# Substitutions at the interface of a nanobody and a Roadblock/LAMTOR2 protein

Target sequence: MASLNDICQELVNDVTDALGAAVVDLDSGLLLSVSHNVPYFTQSYLDAVAAAAVDMFRGKTVSNVENLIADQRGDGDVRRLIQEVQMSTEKTYHFMSIVPGKQNALLVLITGRKANLGMGWASLRNALPKVAPLCP

Starting nanobody (VHH) sequence: QVQLQESGGGLVQAGGSLRLSCAASGFIDSILRIGWYRQAPGKEREFVAAILSNGKLKYADSVKGRFTISRDNAKNTVYLQMNSLKPEDTAVYYCAAHVRERNRWFEYWGQGTQVTVSS

Co-folded model of the target and the binder:
Amino acid sequence: MASLNDICQELVNDVTDALGAAVVDLDSGLLLSVSHNVPYFTQSYLDAVAAAAVDMFRGKTVSNVENLIADQRGDGDVRRLIQEVQMSTEKTYHFMSIVPGKQNALLVLITGRKANLGMGWASLRNALPKVAPLCP
Amino acid sequence: QVQLQESGGGLVQAGGSLRLSCAASGFIDSILRIGWYRQAPGKEREFVAAILSNGKLKYADSVKGRFTISRDNAKNTVYLQMNSLKPEDTAVYYCAAHVRERNRWFEYWGQGTQVTVSS
């Protein structure tokens, strides 16, 4: 049966120009699994990337927006609105998605700019059902 | 390297209890998460419970309130106390450790222990 490491490795092997894939626990900020082929992806670099991802999905700015929406709708349970993030840097694409049914699990794929955005998302989304049973 | 050995599986009637043990040896200071998965016949392996390196405990929704994970640091052993067992808890239970060594991630798995809950 596939493990988190196997799924991350499969993403890196299957996606053109893939640099790395990871599973992040948003509650703790821990990298539960990483596969990558890039020498500059050091421990401190990967830890910083994980912290940035936690801020994007659960940071104060996002939480403030969620609170405002809850107040405006009279719905006290507007939380975890961000489900996917696409981020492009000068040299990389980042694909990030909450794992369905596992609100604290985040699957991340990082590629170079030669990757096709549509194919990157398709590959990540095909992996989500495999990741879900293995997450807390 | 981490080596894991499970024990404590068996046959029990519904409503009963069992305690599983997972003895860990090797480079155990590198463990990010240690805990239990289970696999019923014809089903995917699924997460049950774990202890994270920061001390947090995690449980699958299906076992919350019935199962308790704990750790004996002196024996490097993780326990899964399973109470109020149901036939749907029947599965092979695996101990697994997720380990970070420098800049690589590894997963280590035990051999599995059978838990069978009869009605």

The target was a bacterial Roadblock/LAMTOR2 domain-containing protein. All structures and changes in binding were computed, and none was measured in the lab. Residues are numbered sequentially along each chain, not by an antibody scheme.

In the starting model, the binder's CDR3 lay across the target's N-terminal Ser3 to Asn5, the strand from Leu31 to His36, and the loop and helix from Phe41 to Asp47. Binder Arg33 in CDR1 and framework residues Tyr37 and Phe47 met the target's C-terminal Pro133 to Pro136, while two CDR2 lysines paired with target Asp27. Each mutant was made from and compared with the reference, the best design up to that point.

## CDR2 and CDR3 along the strand, helix and N-terminus

S53G, in CDR2, was predicted to be a probably neutral change. Ser53 had only grazed target Leu30, and glycine made no lasting contact, so there was presumably little to lose. The starting design remained the reference.

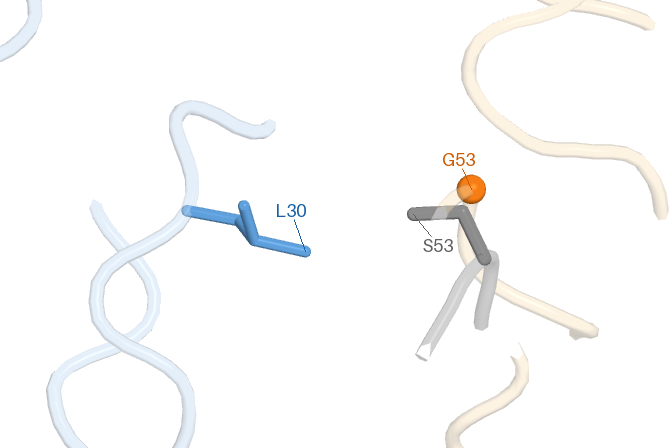
S53G beside target Leu30, with the old side chain in gray, the new residue in orange and target residues in blue. Here and below, any dashes link polar atoms that lie close in one sampled model; some don't hold up in repeat predictions, and the text doesn't count them.

R100K, in CDR3, left the nanobody an about equally good binder in the prediction and was not kept. Arg100 had rested against target Gln43, hydrogen-bonded to its backbone and formed a salt bridge with target Asp47. Lysine retained only the packing, which suggested that the polar contacts were dispensable.

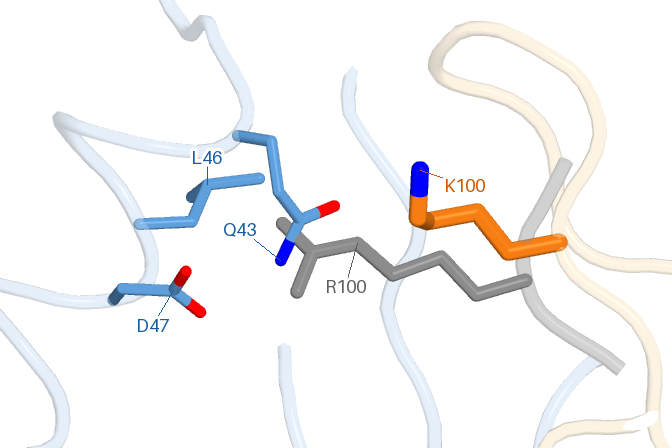
R100K with target Gln43, Leu46 and Asp47.

When E107Y was made in CDR3, the nanobody was predicted to bind far worse. Glu107 had hydrogen-bonded to target Ser3 and to the backbone of Leu4 and Asn5, and the mutant could not be placed reliably on the target. A carboxylate suits the exposed backbone NH groups at the start of a helix, a role that the bulky, neutral tyrosine probably could not fill.

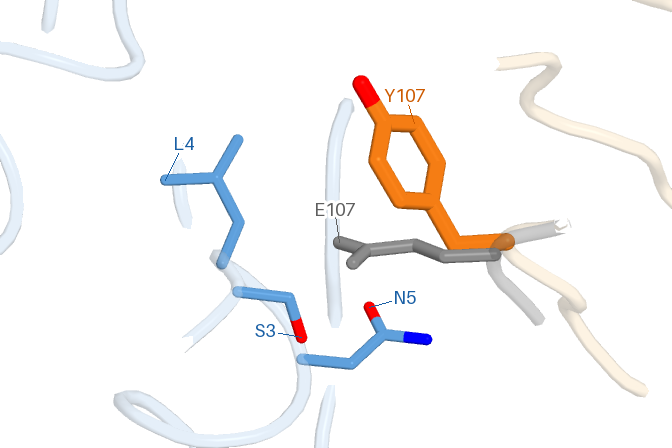
E107Y laid onto the reference pose, with target Ser3, Leu4 and Asn5.

Computed binding also dropped sharply with E107H. No dependable complex emerged, so the new contacts could not be assessed. Histidine can form hydrogen bonds, but its ring presumably could not reproduce the glutamate's hold on target Ser3 to Asn5.

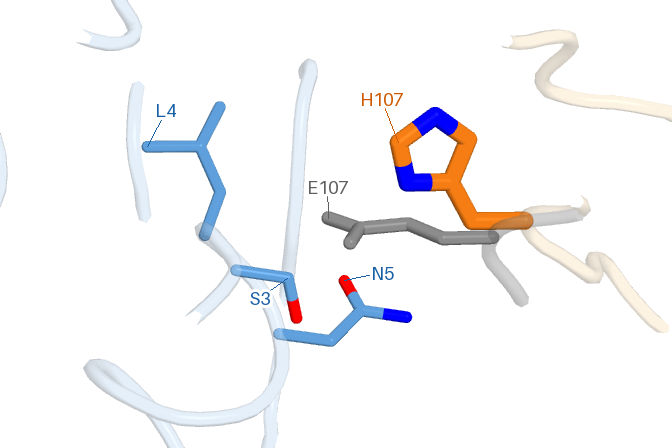
E107H superimposed on the reference pose beside target Ser3, Leu4 and Asn5.

## CDR1 and CDR2 near the strand and acidic patch

Predicted binding strength for the CDR1 mutant L32F seemed level with the reference, which stayed unchanged. Binder Leu32 had only brushed target Leu30 and Leu31, and phenylalanine found no steady partner. The position appeared too peripheral for a larger hydrophobic group to help.

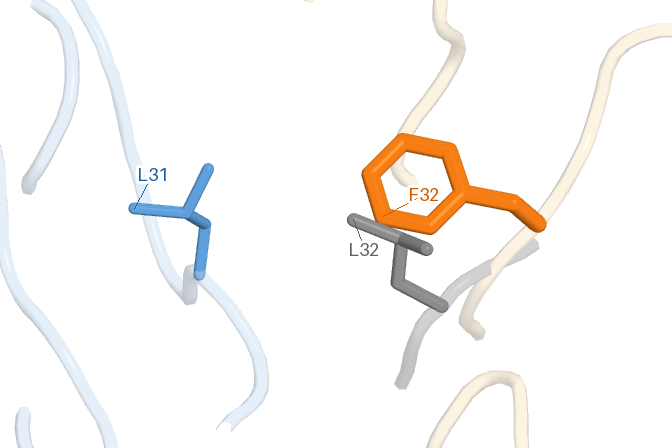
The binder substitution L32F near target Leu31.

The CDR2 mutant K58F, modelled with the target, was seemingly a far weaker binder. Lys58 had formed a salt bridge with target Asp27 and leaned on target Pro136, whereas the mutant's placement was uncertain. A nonpolar ring was probably a poor match for the acidic patch formed by target Asp25 and Asp27.

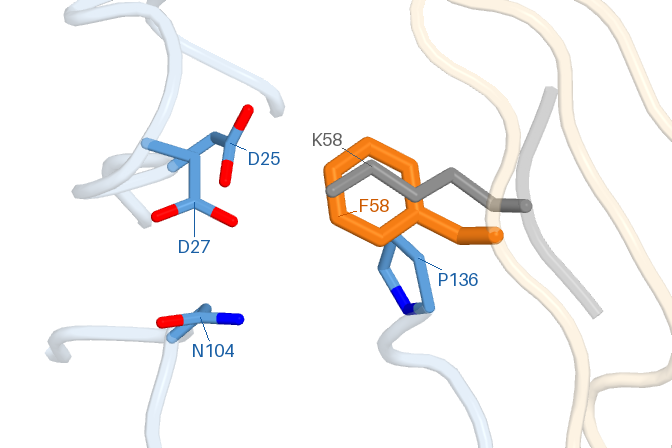
K58F with target Asp25, Asp27, Asn104 and Pro136.

S53E probably gave a better binder, according to the prediction, and became the reference. Like serine, the glutamate made only glancing contact with target Leu30. Elsewhere, binder Asn54 settled against Leu30, and binder Arg33 moved its hydrogen bond from the backbone of target Leu134 to that of target Leu32. The same shifts had accompanied the neutral S53G, so the contacts did not explain the gain.

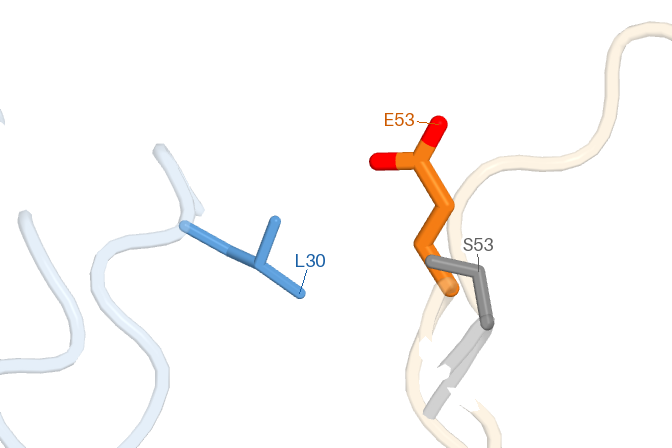
S53E next to target Leu30.

## Contacts with the target's N-terminus, Leu30 and Gln43

E107N left the nanobody a far weaker predicted binder than the S53E reference. There, Glu107 had hydrogen-bonded to target Ser3 and the Asn5 backbone, but asparagine yielded no credible binding arrangement. Since this smaller polar residue fared as poorly as the two rings, the glutamate's charge, its reach or both probably mattered.

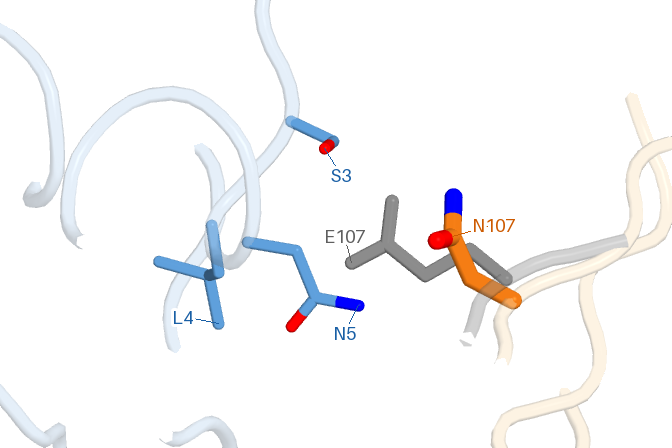
E107N overlaid on the reference pose, with target Ser3, Leu4 and Asn5.

With N54S made in CDR2, the nanobody was expected to bind worse. Asn54 had lain against target Leu30, and serine held no stable contact with the target. The shorter side chain probably fell short of the leucine.

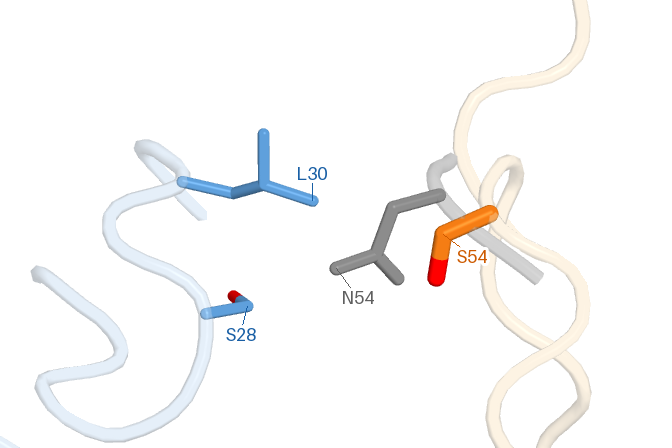
N54S with target Ser28 and Leu30.

Given R100F, predicted binding dropped steeply. In this reference, Arg100 had simply packed against target Gln43, without the salt bridge, and the mutant produced no trustworthy complex. A rigid ring may have been unable to follow the path taken by flexible arginine or lysine.

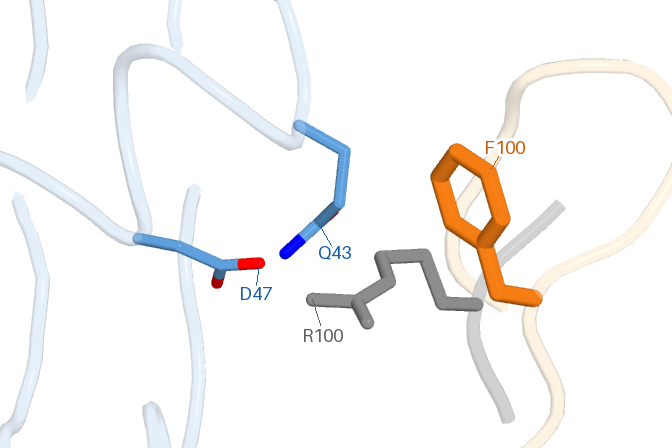
R100F beside target Gln43 and Asp47.

Computed binding strength for R100L also seemed far lower than for the reference. The binder's position was again unresolved, leaving no contacts to compare with the arginine's packing on target Gln43. Leucine is shorter and branched, so the result hinted at a need for length and flexibility.

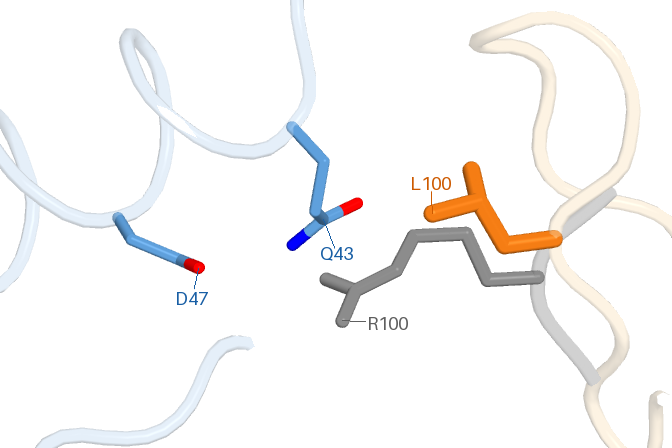
R100L beside target Gln43 and Asp47.

## The surface between target Leu32 and Pro136

Modelled in the complex, the CDR2 mutant L52F was seemingly a stronger binder, and it was carried forward with S53E. Leu52 had sat against target Leu30, whereas phenylalanine reached target Leu32 and Pro136. Bridging these two nonpolar side chains probably outweighed the accompanying loss of contact between binder Asn54 and target Leu30.

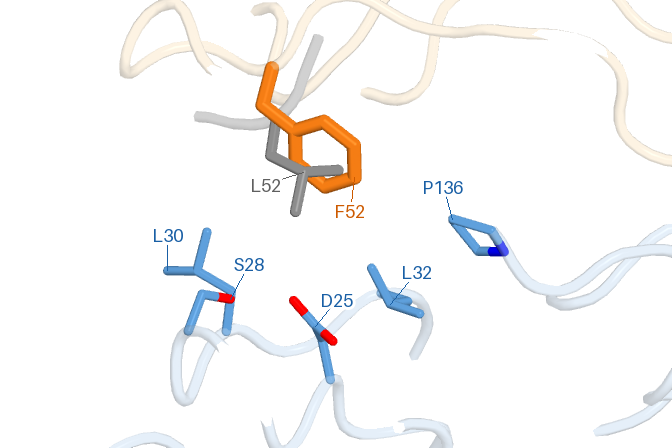
L52F among target Asp25, Ser28, Leu30, Leu32 and Pro136.

F52Q was predicted to give a probably worse binder, so Phe52 stayed. Glutamine exchanged the ring's contacts with target Leu32 and Pro136 for a hydrogen bond to target Asp25. That bond, formed in competition with water, was apparently worth less than the buried nonpolar surface.

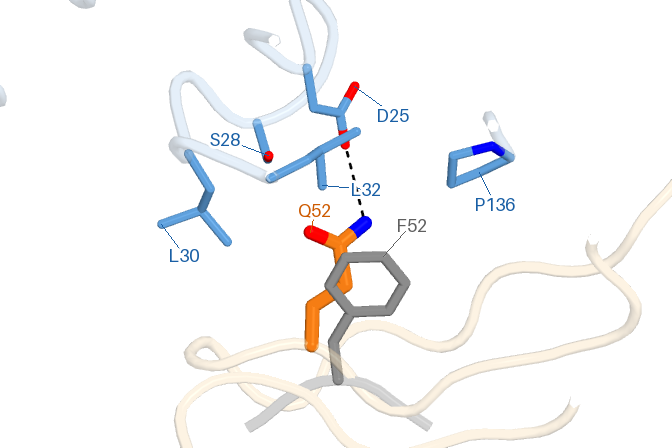
F52Q among target Asp25, Ser28, Leu30, Leu32 and Pro136.

R33M, in CDR1, left the nanobody a stronger predicted binder and joined S53E and L52F in the reference. Arg33 had touched target Leu32 and hydrogen-bonded to its backbone. Methionine gave up that bond but fitted against both Leu32 and target Pro136, a nonpolar surface that plausibly preferred an uncharged neighbor. Surrounding shifts may also have contributed: binder Tyr37 regained a hydrogen bond to the backbone of target Leu134, and binder Phe52 traded target Leu32 for Asp25.

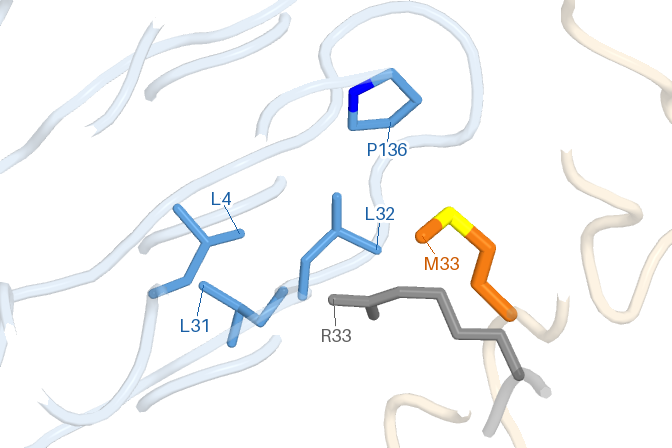
R33M with target Leu4, Leu31, Leu32 and Pro136.

## The target's aspartates

When R100M was made, the nanobody was predicted to bind about equally well, and Arg100 was retained. In this reference, arginine had both contacted target Gln43 and paired with target Asp47. Methionine kept only the Gln43 contact. Together with the lysine, phenylalanine and leucine mutants, albeit made in different references, this suggested that a long, flexible chain mattered more than charge.

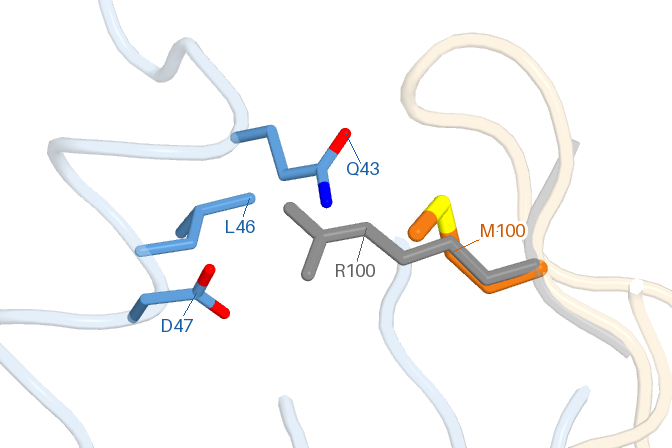
R100M with target Gln43, Leu46 and Asp47.

Predicted binding dropped with K58Y, which was not kept. Lys58 had formed a salt bridge with target Asp25 while lying against Asp27 and Pro136. Tyrosine hydrogen-bonded to Asp25 and contacted target Asn104 and Pro136. Its hydroxyl may explain why the loss was milder than for K58F in the starting design, but it apparently could not replace the positive charge.

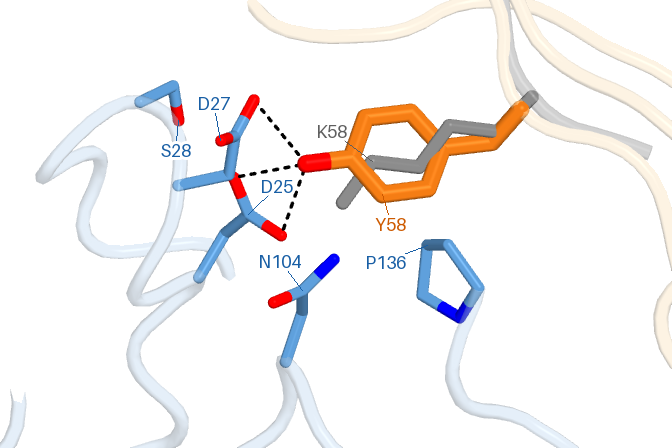
K58Y with target Asp25, Asp27, Ser28, Asn104 and Pro136.

## The whole interface

The best-ranked design combined R33M, L52F and S53E and was predicted to bind far better than the starting nanobody.

Final sequence: QVQLQESGGGLVQAGGSLRLSCAASGFIDSILMIGWYRQAPGKEREFVAAIFENGKLKYADSVKGRFTISRDNAKNTVYLQMNSLKPEDTAVYYCAAHVRERNRWFEYWGQGTQVTVSS

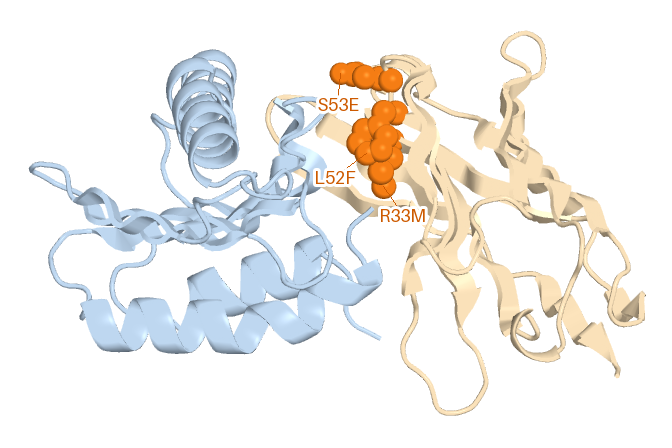
The final complex, with the target in pale blue, the binder in pale orange and the side chains introduced by R33M, L52F and S53E as orange spheres.

The predictions favored charged binder residues at two places: Glu107 against the target's N-terminal backbone, and Lys58 at target Asp25 and Asp27. They also favored nonpolar Met33 and Phe52 around target Leu32 and Pro136, and a long, flexible side chain at binder position 100 against target Gln43. Near target Leu30, binder Asn54 and Glu53 each outranked serine, the latter for no evident reason. Binder Trp105 on the target's strand, and Tyr37 and Phe47 at its C-terminus, completed the main contacts but were never varied.

The substitutions to avoid, on these predictions, were uncharged replacements for Glu107, aromatic rings in place of Lys58, leucine or phenylalanine at position 100, and a polar amide in place of the Phe52 ring.